# Reading an antibody interface on spore protein SP21

A glutamate sits on a strand of bacterial spore protein SP21, with two loops of an antibody's heavy chain gathered around it. Beside it runs a stretch of leucines, while the light chain meets prolines and arginines nearby. Which side chains suit such a surface?

Target sequence: MRYRRLTYTYTVTTSLPPWETFARPSVPPTHAWRPDADVFETREAYTVIVDLAGVTEDEVELLLYPNALVVQGARRPPRQEADGVYHVAGIRYGPFRLEVGFASAVVAERVTAHLERGMLRIELPKVGGAR

Starting antibody Fv: VH: QVQLQQSDAELVKPGASVKISCKASGYKFIISLEHWVKQKPEQGLEWIGYIKTDSGKTKYNEKFKGKATLTADKSSSTAYMQLNSLTSEDSAVYFCKMLFLPYWGQGTTLTVSS VL: DIVMTQSQKFMSTSLGNRVSVTCKASQNVDFFLAWFQQKPGQSPKTLIYSTSVRSSGVPDRFTGSGSGTDFTLTINNVQSEDLAEYFCQQSYSYPYTFGGGTKLEIK

Co-folded model of the target and the binder:
């Protein structure tokens, strides 16, 4: 028994593709997106690395609680011509927020952070880590 | 809880200068953009500028260049705004605030009177 | 400079009603639009940022919507504590600019 497939129809459209519904440029976010991050720990310190590619130093703030870190800001979408269309729009833009909890307290006065090549690196020395 | 505590109200004469402080307490700000806003009842809210308290980098609204000078002291977690050559047009409530975090100072009322 | 216009300077409503405060930008600000609440004698409080994201501790009855140039703050089930002035602000380009404010009264 053979099945005969009918002709495939391909439609080329200038409309936004179906996958854009999760990252549409003109649709406001309902929640801040969460940056990818690594949390590394030694006996003496935590190191937090946050992927903030495309974020400038003027677009991010860090707040340190006794046992937690908050990273908050926004990633701006590129400006585009009004008569253009996206075929793929997978990059997360708009407000972001990351909250990282720690089991050990950190020495706030010794915390350092810098943004380089889109990576935010945060060093958090632990209380009582040195002997 | 995070709190931005501003200095007390000021009554000053025309031509003087004033320095308004904004101190963060309750938490440590590691990277902070301290924005300053002027409020007059009839003119609404105006953005003055910001300072990054970690680097000292500033940006000003052109309207306030020469009028306002923003500085910060990292060790005390305190930002400052100095207003120069005061006139009655500078009488307002001045707020500090963070950009992305939702914290505002309580406001500092400045009255410039002869 | 981007001009932010709140065409309604005053609004009156009753407890439990739904109200909408509008804000129009003179240029596209994408979704970089915040809403602030200022009660009499108090500093402003951030309600909504990035058009539709509620700040921590803000009740669900406050919602933000819009994009580009036209924005709305909606207050459902208005409570007596909602007596305040409401401002929009764009943070798309410098200088950041505020709307003129909308005062909400509750009958």
């Amino acid at each position: 028994m053979r099945y005969r497939r009918l002709t495939y129809t391909y439609t080329v459209t200038t409309s936004l593709p179906p996958w854009e519904t999760f990252a549409r440029p003109s649709v406001p976010p309902t929640h801040a997106w969460r940056p990818d991050a690594d949390v590394f720990e030694t006996r003496e310190a935590y190191t937090v690395i946050v992927d903030l590619a495309g974020v400038t130093e003027d677009e991010v703030e860090l707040l340190l609680y006794p046992n937690a870190l908050v990273v908050q800001g926004a990633r701006r979408p590129p400006r585009q011509e009004a008569d253009g269309v996206y075929h793929v729009a997978g990059i997360r833009y708009g407000p972001f927020r990351l909250e990282v909890g720690f089991a050990s307290a950190v020495v706030a006065e010794r915390v350092t952070a810098h943004l380089e090549r889109g990576m935010l690196r945060i060093e958090l020395p632990k209380v009582g880590g040195a002997r | 809880q995070v709190q931005l505590q501003q200095s007390d109200a000021e009554l000053v004469k025309p031509g003087a200068s004033v320095k308004i402080s904004c101190k963060a307490s309750g938490y440590k700000f590691i990277i902070s953009l301290e924005h300053w806003v002027k409020q007059k009842p009839e003119q609404g809210l105006e953005w003055i500028g910001y300072i990054k308290t970690d680097s000292g980098k500033t940006k000003y609204n052109e309207k306030f260049k020469g009028k306002a000078t923003l500085t910060a002291d990292k060790s005390s977690s305190t930002a400052y705004m100095q207003l120069n050559s005061l006139t009655s047009e500078d009488s307002a409530v001045y707020f500090c605030k963070m950009l992305f975090l939702p914290y505002w100072g309580q406001g500092t009322t400045l009255t410039v009177s002869s | 400079d981007i001009v932010m216009t709140q065409s309604q300077k005053f609004m009156s409503t009753s407890l439990g009603n739904r109200v909408s405060v509008t804000c129009k930008a003179s240029q596209n600000v994408d979704f970089f639009l915040a809403w602030f609440q200022q009660k009499p004698g108090q500093s402003p409080k951030t309600l909504i940022y990035s058009t539709s994201v509620r700040s921590s501790g803000v009740p669900d009855r406050f919602t933000g919507s819009g994009s580009g140039t036209d924005f709305t703050l909606t207050i459902n089930n208005v409570q007596s504590e909602d007596l305040a002035e409401y401002f929009c602000q764009q943070s798309y380009s410098y200088p950041y600019t505020f709307g003129g404010g909308t005062k909400l009264e509750i009958k």

Every structure and outcome here comes from computation, with no affinity measured. The prefixes H: and L: mark the antibody's heavy and light chains, each numbered sequentially rather than by an antibody convention. Unprefixed residues, such as that glutamate, Glu61, belong to the target. Each trial is compared with the template, the best design so far.

## Trial 1

Problem: Is it true that H:Ile30Val, L:Asp30Glu and L:Ser91Tyr would leave binding unaffected?

Solution: Yes, predicted binding is essentially unaffected. In CDR-H1, the shorter valine gives up Leu64 but still touches Leu62 and Val111. L:Glu30 only grazes Pro77, as aspartate does. L:Tyr91 keeps the hydrogen bond to Arg76, which uses the antibody's backbone and so needs no particular side chain.

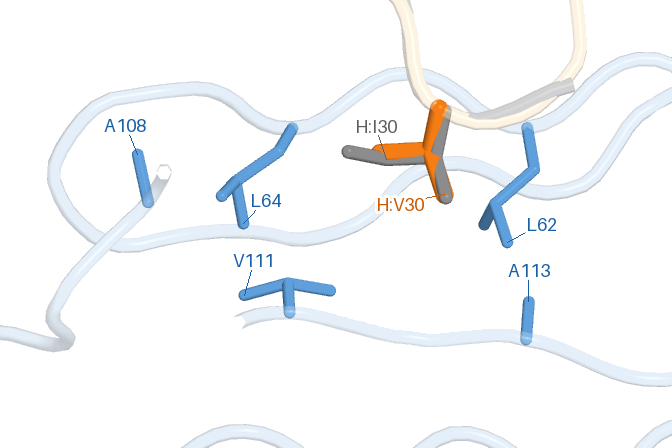
H:Ile30Val beside Leu62, Leu64 and Val111, with the old side chain gray, the new one orange and target residues blue. Throughout, dashed lines are the polar contacts of just the one model drawn; the text goes by what most predictions agree on, which may be fewer bonds.

## Trial 2

Problem: Should H:Leu33Gly, H:Lys52Asn and L:Tyr92Asp be avoided?

Solution: Not necessarily; the prediction is neutral. In CDR-L3, aspartate replaces tyrosine's packing and hydrogen bond at Arg79 with salt bridges to Arg76 and Arg79. Meanwhile H:Gly33 loses leucine's contact with Asp58 and Glu61 almost entirely, and H:Asn52 hardly reaches Glu57. Gains and losses may cancel.

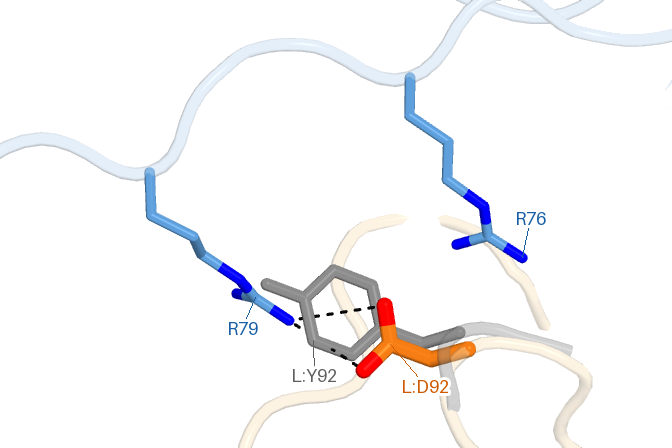
L:Tyr92Asp with Arg76 and Arg79.

## Trial 3

Problem: Before H:Tyr50Phe and L:Ser50Ala go on the order sheet, do they hurt binding?

Solution: No, they are predicted to be neutral. Each removes a hydroxyl. In CDR-H2 that costs a hydrogen bond to Asp58, apparently a dispensable one. In CDR-L2, alanine rests on Pro95 just as serine does.

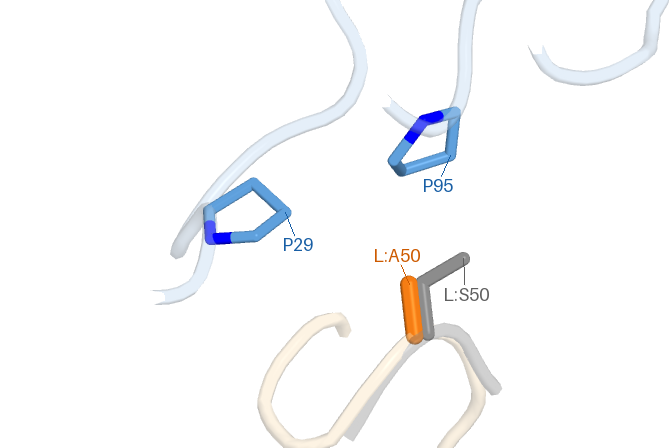
L:Ser50Ala near Pro29 and Pro95.

## Trial 4

Problem: Would H:Tyr50Arg, H:Met98Lys and L:Phe32Tyr leave binding unaffected?

Solution: Yes, as modelled. H:Arg50 forms a salt bridge with Asp58, though H:Lys57 loses its own. H:Lys98, in CDR-H3, pairs with Glu61, and L:Tyr32 trades Pro77 packing for a hydrogen bond to the Arg76 backbone. Charged groups must shed water to pair, which may explain the lack of gain.

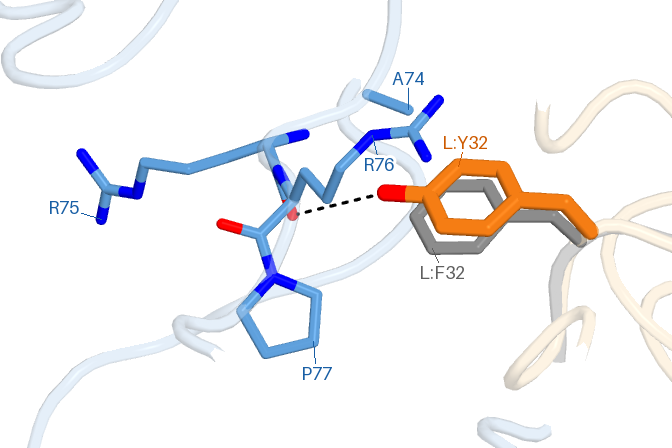
L:Phe32Tyr beside Arg76 and Pro77.

## Trial 5

Problem: Should we avoid H:Ile31Tyr, L:Phe32Gln and L:Tyr92Asp?

Solution: Not necessarily; computed binding holds level. The larger H:Tyr31 reaches beyond Leu62 to Val60 and Ala113, and L:Asp92 again pairs with the arginines. Possibly offsetting this, neighboring CDR-H1 residues lose backbone bonds to Leu62 and Leu64, and L:Gln32 lacks the ring that lay against Arg76 and Pro77.

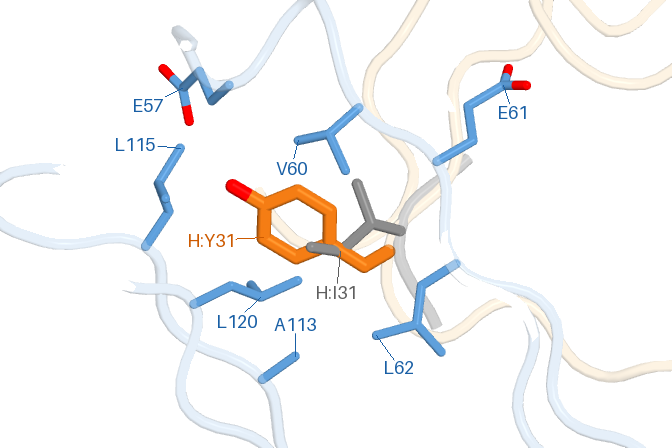
H:Ile31Tyr among Val60, Leu62 and Ala113.

## Trial 6

Problem: Before we order L:Phe31Thr and L:Ser91Asn, do they hurt binding?

Solution: No, they are essentially neutral in the model. The small threonine loses the ring's contacts with Pro29 and Gly94, suggesting that this CDR-L1 packing contributes little. L:Asn91 retains the backbone bond to Arg76.

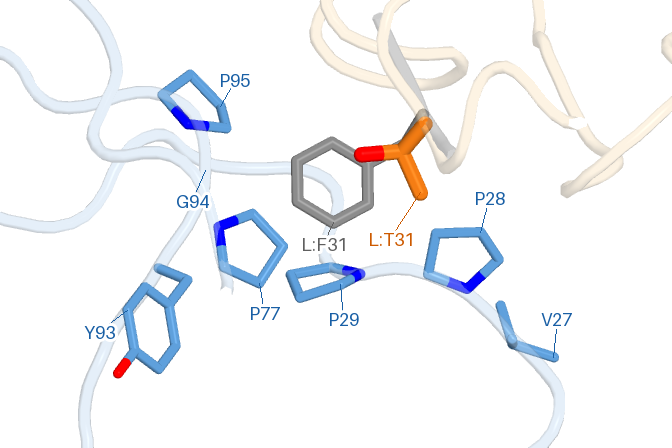
L:Phe31Thr near Pro29 and Gly94.

## Trial 7

Problem: Is it true that H:Lys28Phe, H:Ile30Val and L:Ser50Leu would leave binding unaffected?

Solution: Yes, little change is expected. H:Phe28 keeps touching Ala108 and swaps packing on Leu64 for Glu109, while H:Val30 again falls short of Leu64. Both preserve their backbone bonds to the target strand, which may matter more. L:Leu50 simply takes over the Pro95 contact.

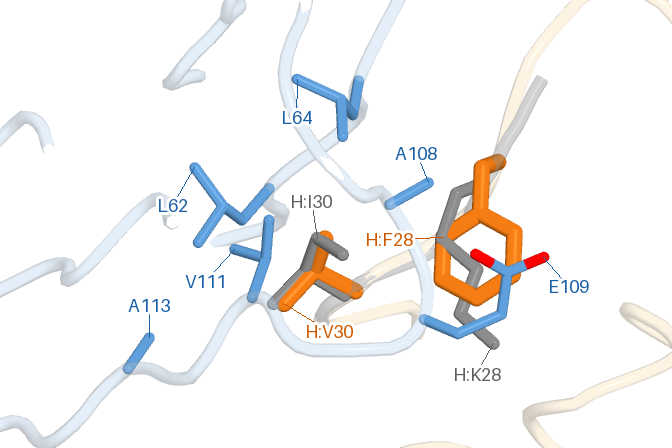
H:Ile30Val and H:Lys28Phe near Leu62, Leu64, Ala108 and Val111.

## Trial 8

Problem: Should L:Ser50Thr and L:Tyr92Phe be avoided?

Solution: Not necessarily; they are predicted to make little difference. L:Thr50 is another side chain that sits comfortably on Pro95. L:Phe92 loses tyrosine's contacts with Arg79 but keeps the backbone bond to Arg76, so the hydroxyl seems expendable.

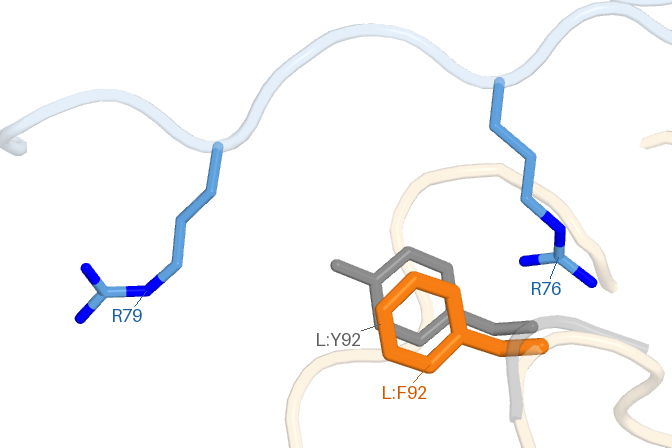
L:Tyr92Phe with Arg76 and Arg79.

## Trial 9

Problem: Before we order H:Ile31Met, H:Glu34Val and L:Tyr92Asp, do they hurt binding?

Solution: No, they are predicted to help, and all three enter the template. Flexible H:Met31 keeps its hold on Leu62 and extends to hydrophobic Leu120. L:Asp92 bridges Arg76 and Arg79, as it does in two neutral trials. Position H:34 has no steady target contact either way, so removing its charge could act only indirectly. No single substitution can claim the credit.

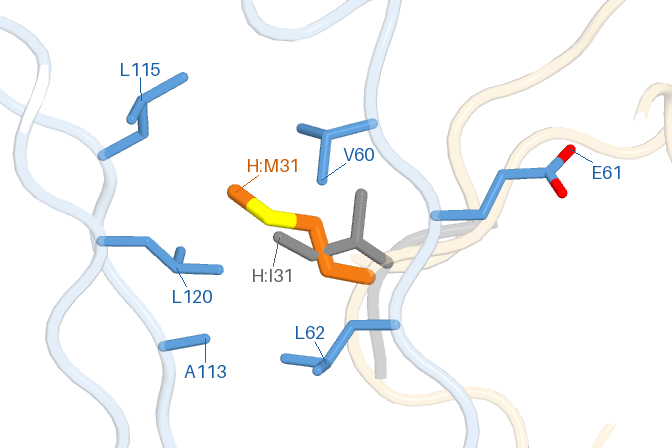
H:Ile31Met among Leu62, Ala113 and Leu120.

## Trial 10

Problem: Would H:Gly26Thr, H:Ser32Lys and L:Asp30Ala leave binding unaffected?

Solution: No, predicted binding drops, and the template stays. H:Ser32 hydrogen-bonds to the Leu62 backbone, whereas the long, charged lysine finds no steady partner. H:Thr26 loses glycine's faint contact with Tyr65 and Pro66, and L:Ala30 removes a negative charge near Arg79. A disturbed CDR-H1 is a plausible cause, since H:Tyr27 also leaves Leu63.

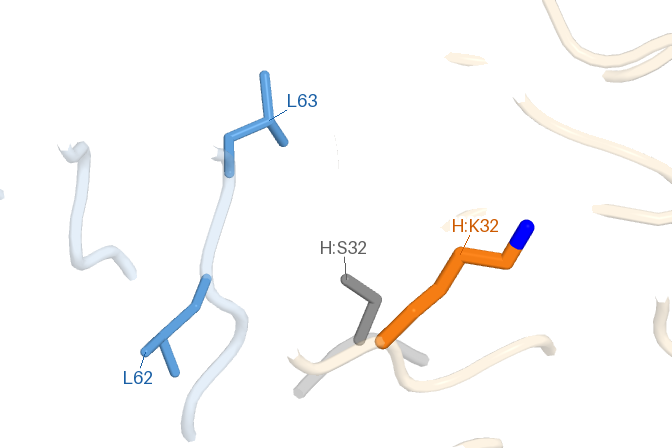
H:Ser32Lys beside Leu62 and Leu63.

## Trial 11

Problem: Should H:Tyr27Asp and L:Ser52Ala be avoided?

Solution: No, they boost predicted binding, and both join the template. H:Asp27 touches Pro66 in place of Leu63 and Tyr65, and CDR-H1 shifts: H:Phe29 now bonds to the Leu64 backbone, while the backbone bonds from H:Lys28 and H:Ile30 disappear. In CDR-L2, alanine exchanges a hydrogen bond to the Pro29 backbone for packing on Pro28 and Thr30. With so much moving, the source of the gain is unclear.

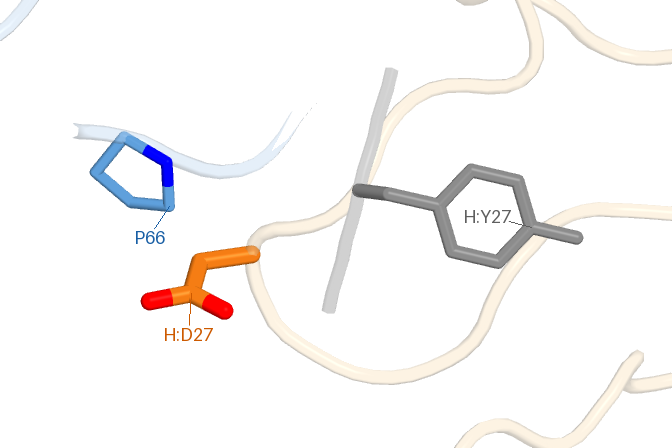
H:Tyr27Asp near Pro66, with the old binder laid onto the new pose.

## Trial 12

Problem: Before we order H:Lys28Thr, H:Lys52His and H:Leu101Ala, do they hurt binding?

Solution: No, the modelled effect is neutral. H:Thr28 keeps the Tyr65 contact, while H:His52 has only a weak touch on Glu57. In CDR-H3, where leucine merely brushes Glu61 and Leu63, alanine makes a backbone bond to Glu61. The loss of bonds from H:Phe100 and L:Tyr49 to Gln72 may offset that.

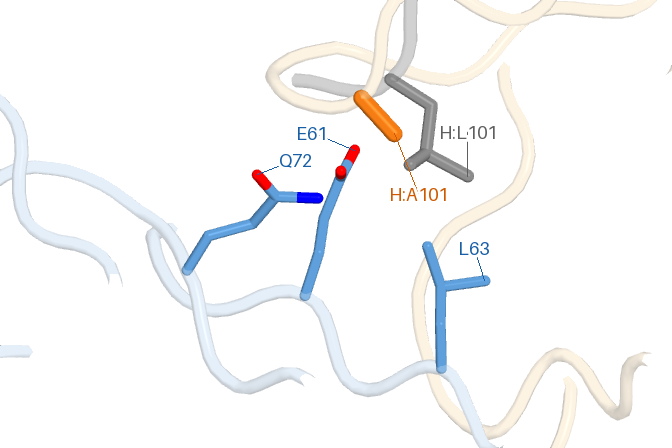
H:Leu101Ala near Glu61, Leu63 and Gln72.

## Trial 13

Problem: Is it true that H:Asp54Asn and H:Leu99Arg would leave binding unaffected?

Solution: No, binding is expected to fall, so neither is kept. H:Arg99 preserves the backbone bond to Glu61 but brings its positive charge close to Arg76, and repulsion in this pose may contribute. H:Asn54, like aspartate, scarcely touches Ala113, though its share cannot be separated.

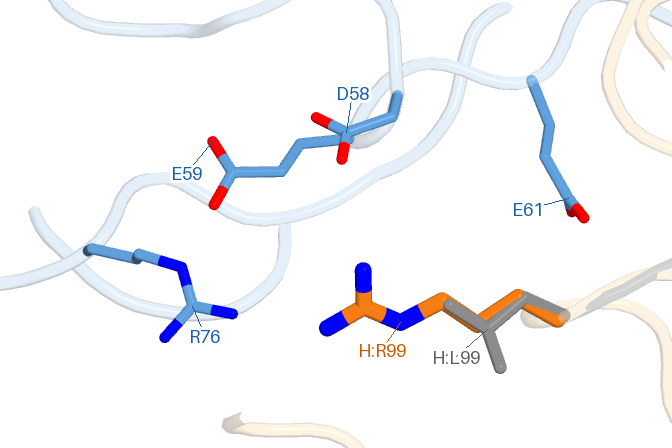
H:Leu99Arg near Glu61 and Arg76.

## Trial 14

Problem: Should we avoid L:Tyr49Phe and L:Ala52Thr?

Solution: Yes, predicted binding drops sharply, and the template stands. Framework residue L:Phe49 stays on Pro95 but cannot hydrogen-bond to Gln72. L:Thr52 trades packing on Pro28 and Thr30 for a bond to the Pro29 backbone, and the distant H:Phe29 loses its bond to Leu64. The contacts do not fully explain so large a fall, since the Gln72 bond also vanishes in neutral trial 12.

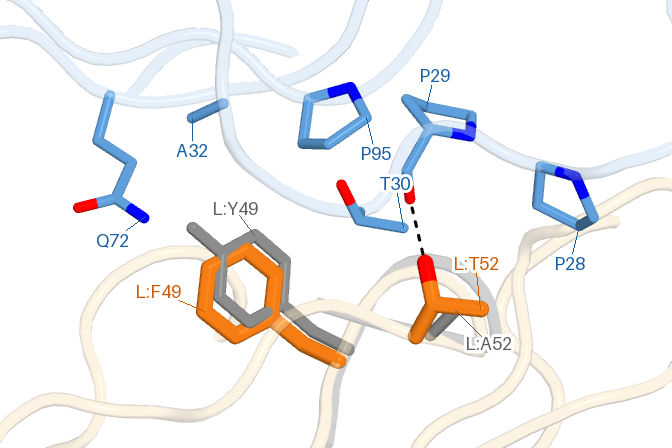
L:Ala52Thr and L:Tyr49Phe near Pro28, Thr30, Gln72 and Pro95.

## Trial 15

Problem: Before we order H:Asp27Tyr, H:Ser32Ala and H:Leu101Ala, do they hurt binding?

Solution: No, the prediction improves, and all three enter the template. The restored tyrosine lies on Leu63 and Tyr65, and the backbone bonds of H:Lys28 and H:Ile30 return. H:Ala32 gives up serine's bond to Leu62, while H:Ala101 bonds through its backbone to Glu61. The two small side chains may let the loops settle against the strand, although H:Ala101 brings no net gain in trial 12.

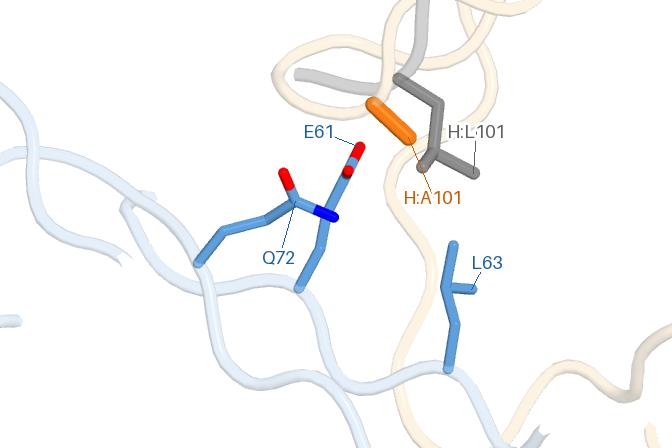
H:Leu101Ala with Glu61, Leu63 and Gln72.

## Trial 16

Problem: Would H:Lys52His, H:Leu99Arg and L:Ala52Ser leave binding unaffected?

Solution: Yes, essentially, according to the model. H:His52 still packs on Glu57 but loses the bond to its backbone. H:Arg99 keeps its Glu61 bond, this time without a close approach to Arg76, so its cost may depend on the pose. L:Ser52 returns to the Pro29 backbone, which cautions against crediting alanine alone in trial 11.

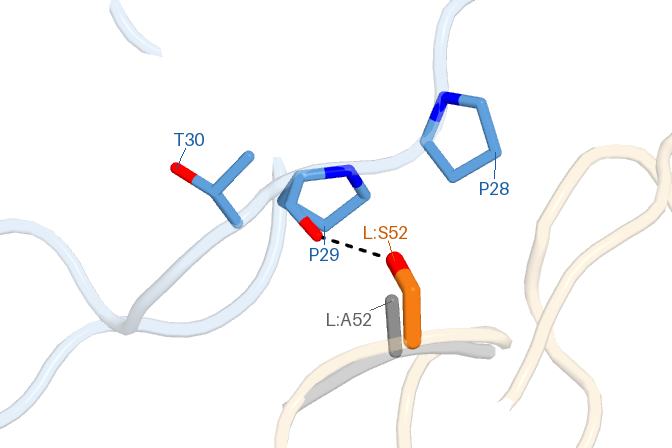
L:Ala52Ser beside Pro28, Pro29 and Thr30.

## Trial 17

Problem: Should H:Tyr27Val, L:Phe32Tyr and L:Val53Ile be avoided?

Solution: Not necessarily; predicted binding is about the same, and the template stays. H:Val27 covers Leu63 and Tyr65 without an aromatic ring. L:Tyr32 holds Arg76 but releases Pro77, while the longer L:Ile53 adds Pro95 to its contacts with Thr30 and His31.

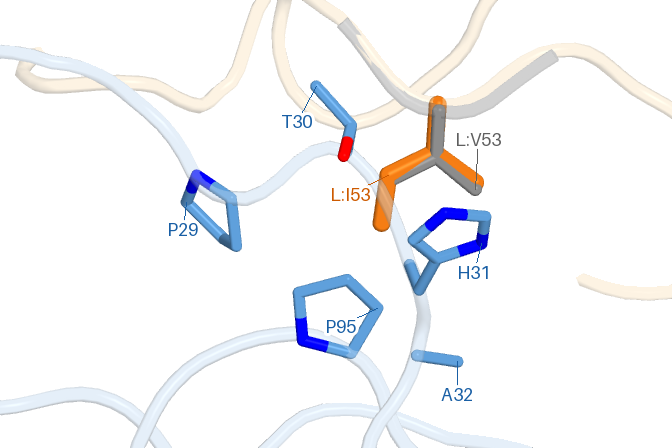
L:Val53Ile near Thr30, His31 and Pro95.

## What this target wants

The best design is the template from trial 15, with a confidently modelled interface and far better predicted binding than the start. It carries H:Ile31Met, H:Ser32Ala, H:Glu34Val, H:Leu101Ala, L:Ser52Ala and L:Tyr92Asp.

Final sequence: VH: QVQLQQSDAELVKPGASVKISCKASGYKFIMALVHWVKQKPEQGLEWIGYIKTDSGKTKYNEKFKGKATLTADKSSSTAYMQLNSLTSEDSAVYFCKMLFAPYWGQGTTLTVSS VL: DIVMTQSQKFMSTSLGNRVSVTCKASQNVDFFLAWFQQKPGQSPKTLIYSTAVRSSGVPDRFTGSGSGTDFTLTINNVQSEDLAEYFCQQSDSYPYTFGGGTKLEIK

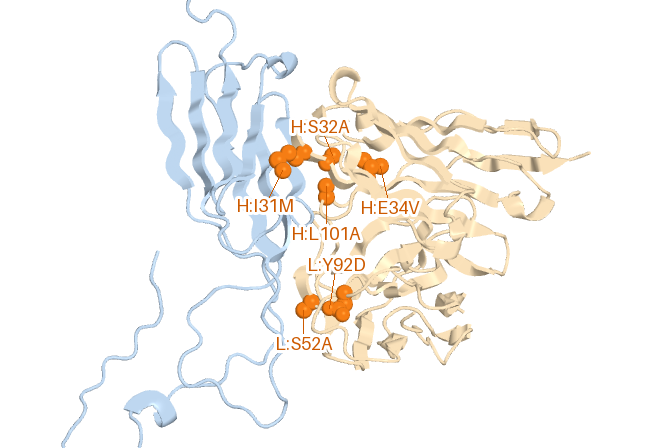
The final complex, with the target pale blue, the binder pale orange and side chains that differ from the start as orange spheres.

The predictions favor a heavy chain that grips the target's strand through backbone bonds: H:28, H:30 and H:31 to Leu62 and Leu64, and H:99 to H:101 to Glu61. Hydrophobic side chains suit H:27, H:30 and H:31, against the leucines, Tyr65, Val111 and Ala113, and small ones suit H:32 and H:101. H:Phe100 spans the surface from Glu59 to Ala74, but no trial tests a replacement.

On the light chain, they favor aspartate at L:92 facing Arg76 and Arg79, a small residue at L:52 by Pro28 and Thr30, and keeping L:Tyr49 on Pro95. L:50 and L:91 tolerate variety, and added salt bridges to Asp58 and Glu61 bring no evident gain.

They argue most strongly against L:Phe49 combined with L:Thr52, and also against the sets containing lysine at H:32 or a positive charge pressed toward Arg76. Because every trial changes several residues, these preferences apply most safely to the combinations tried.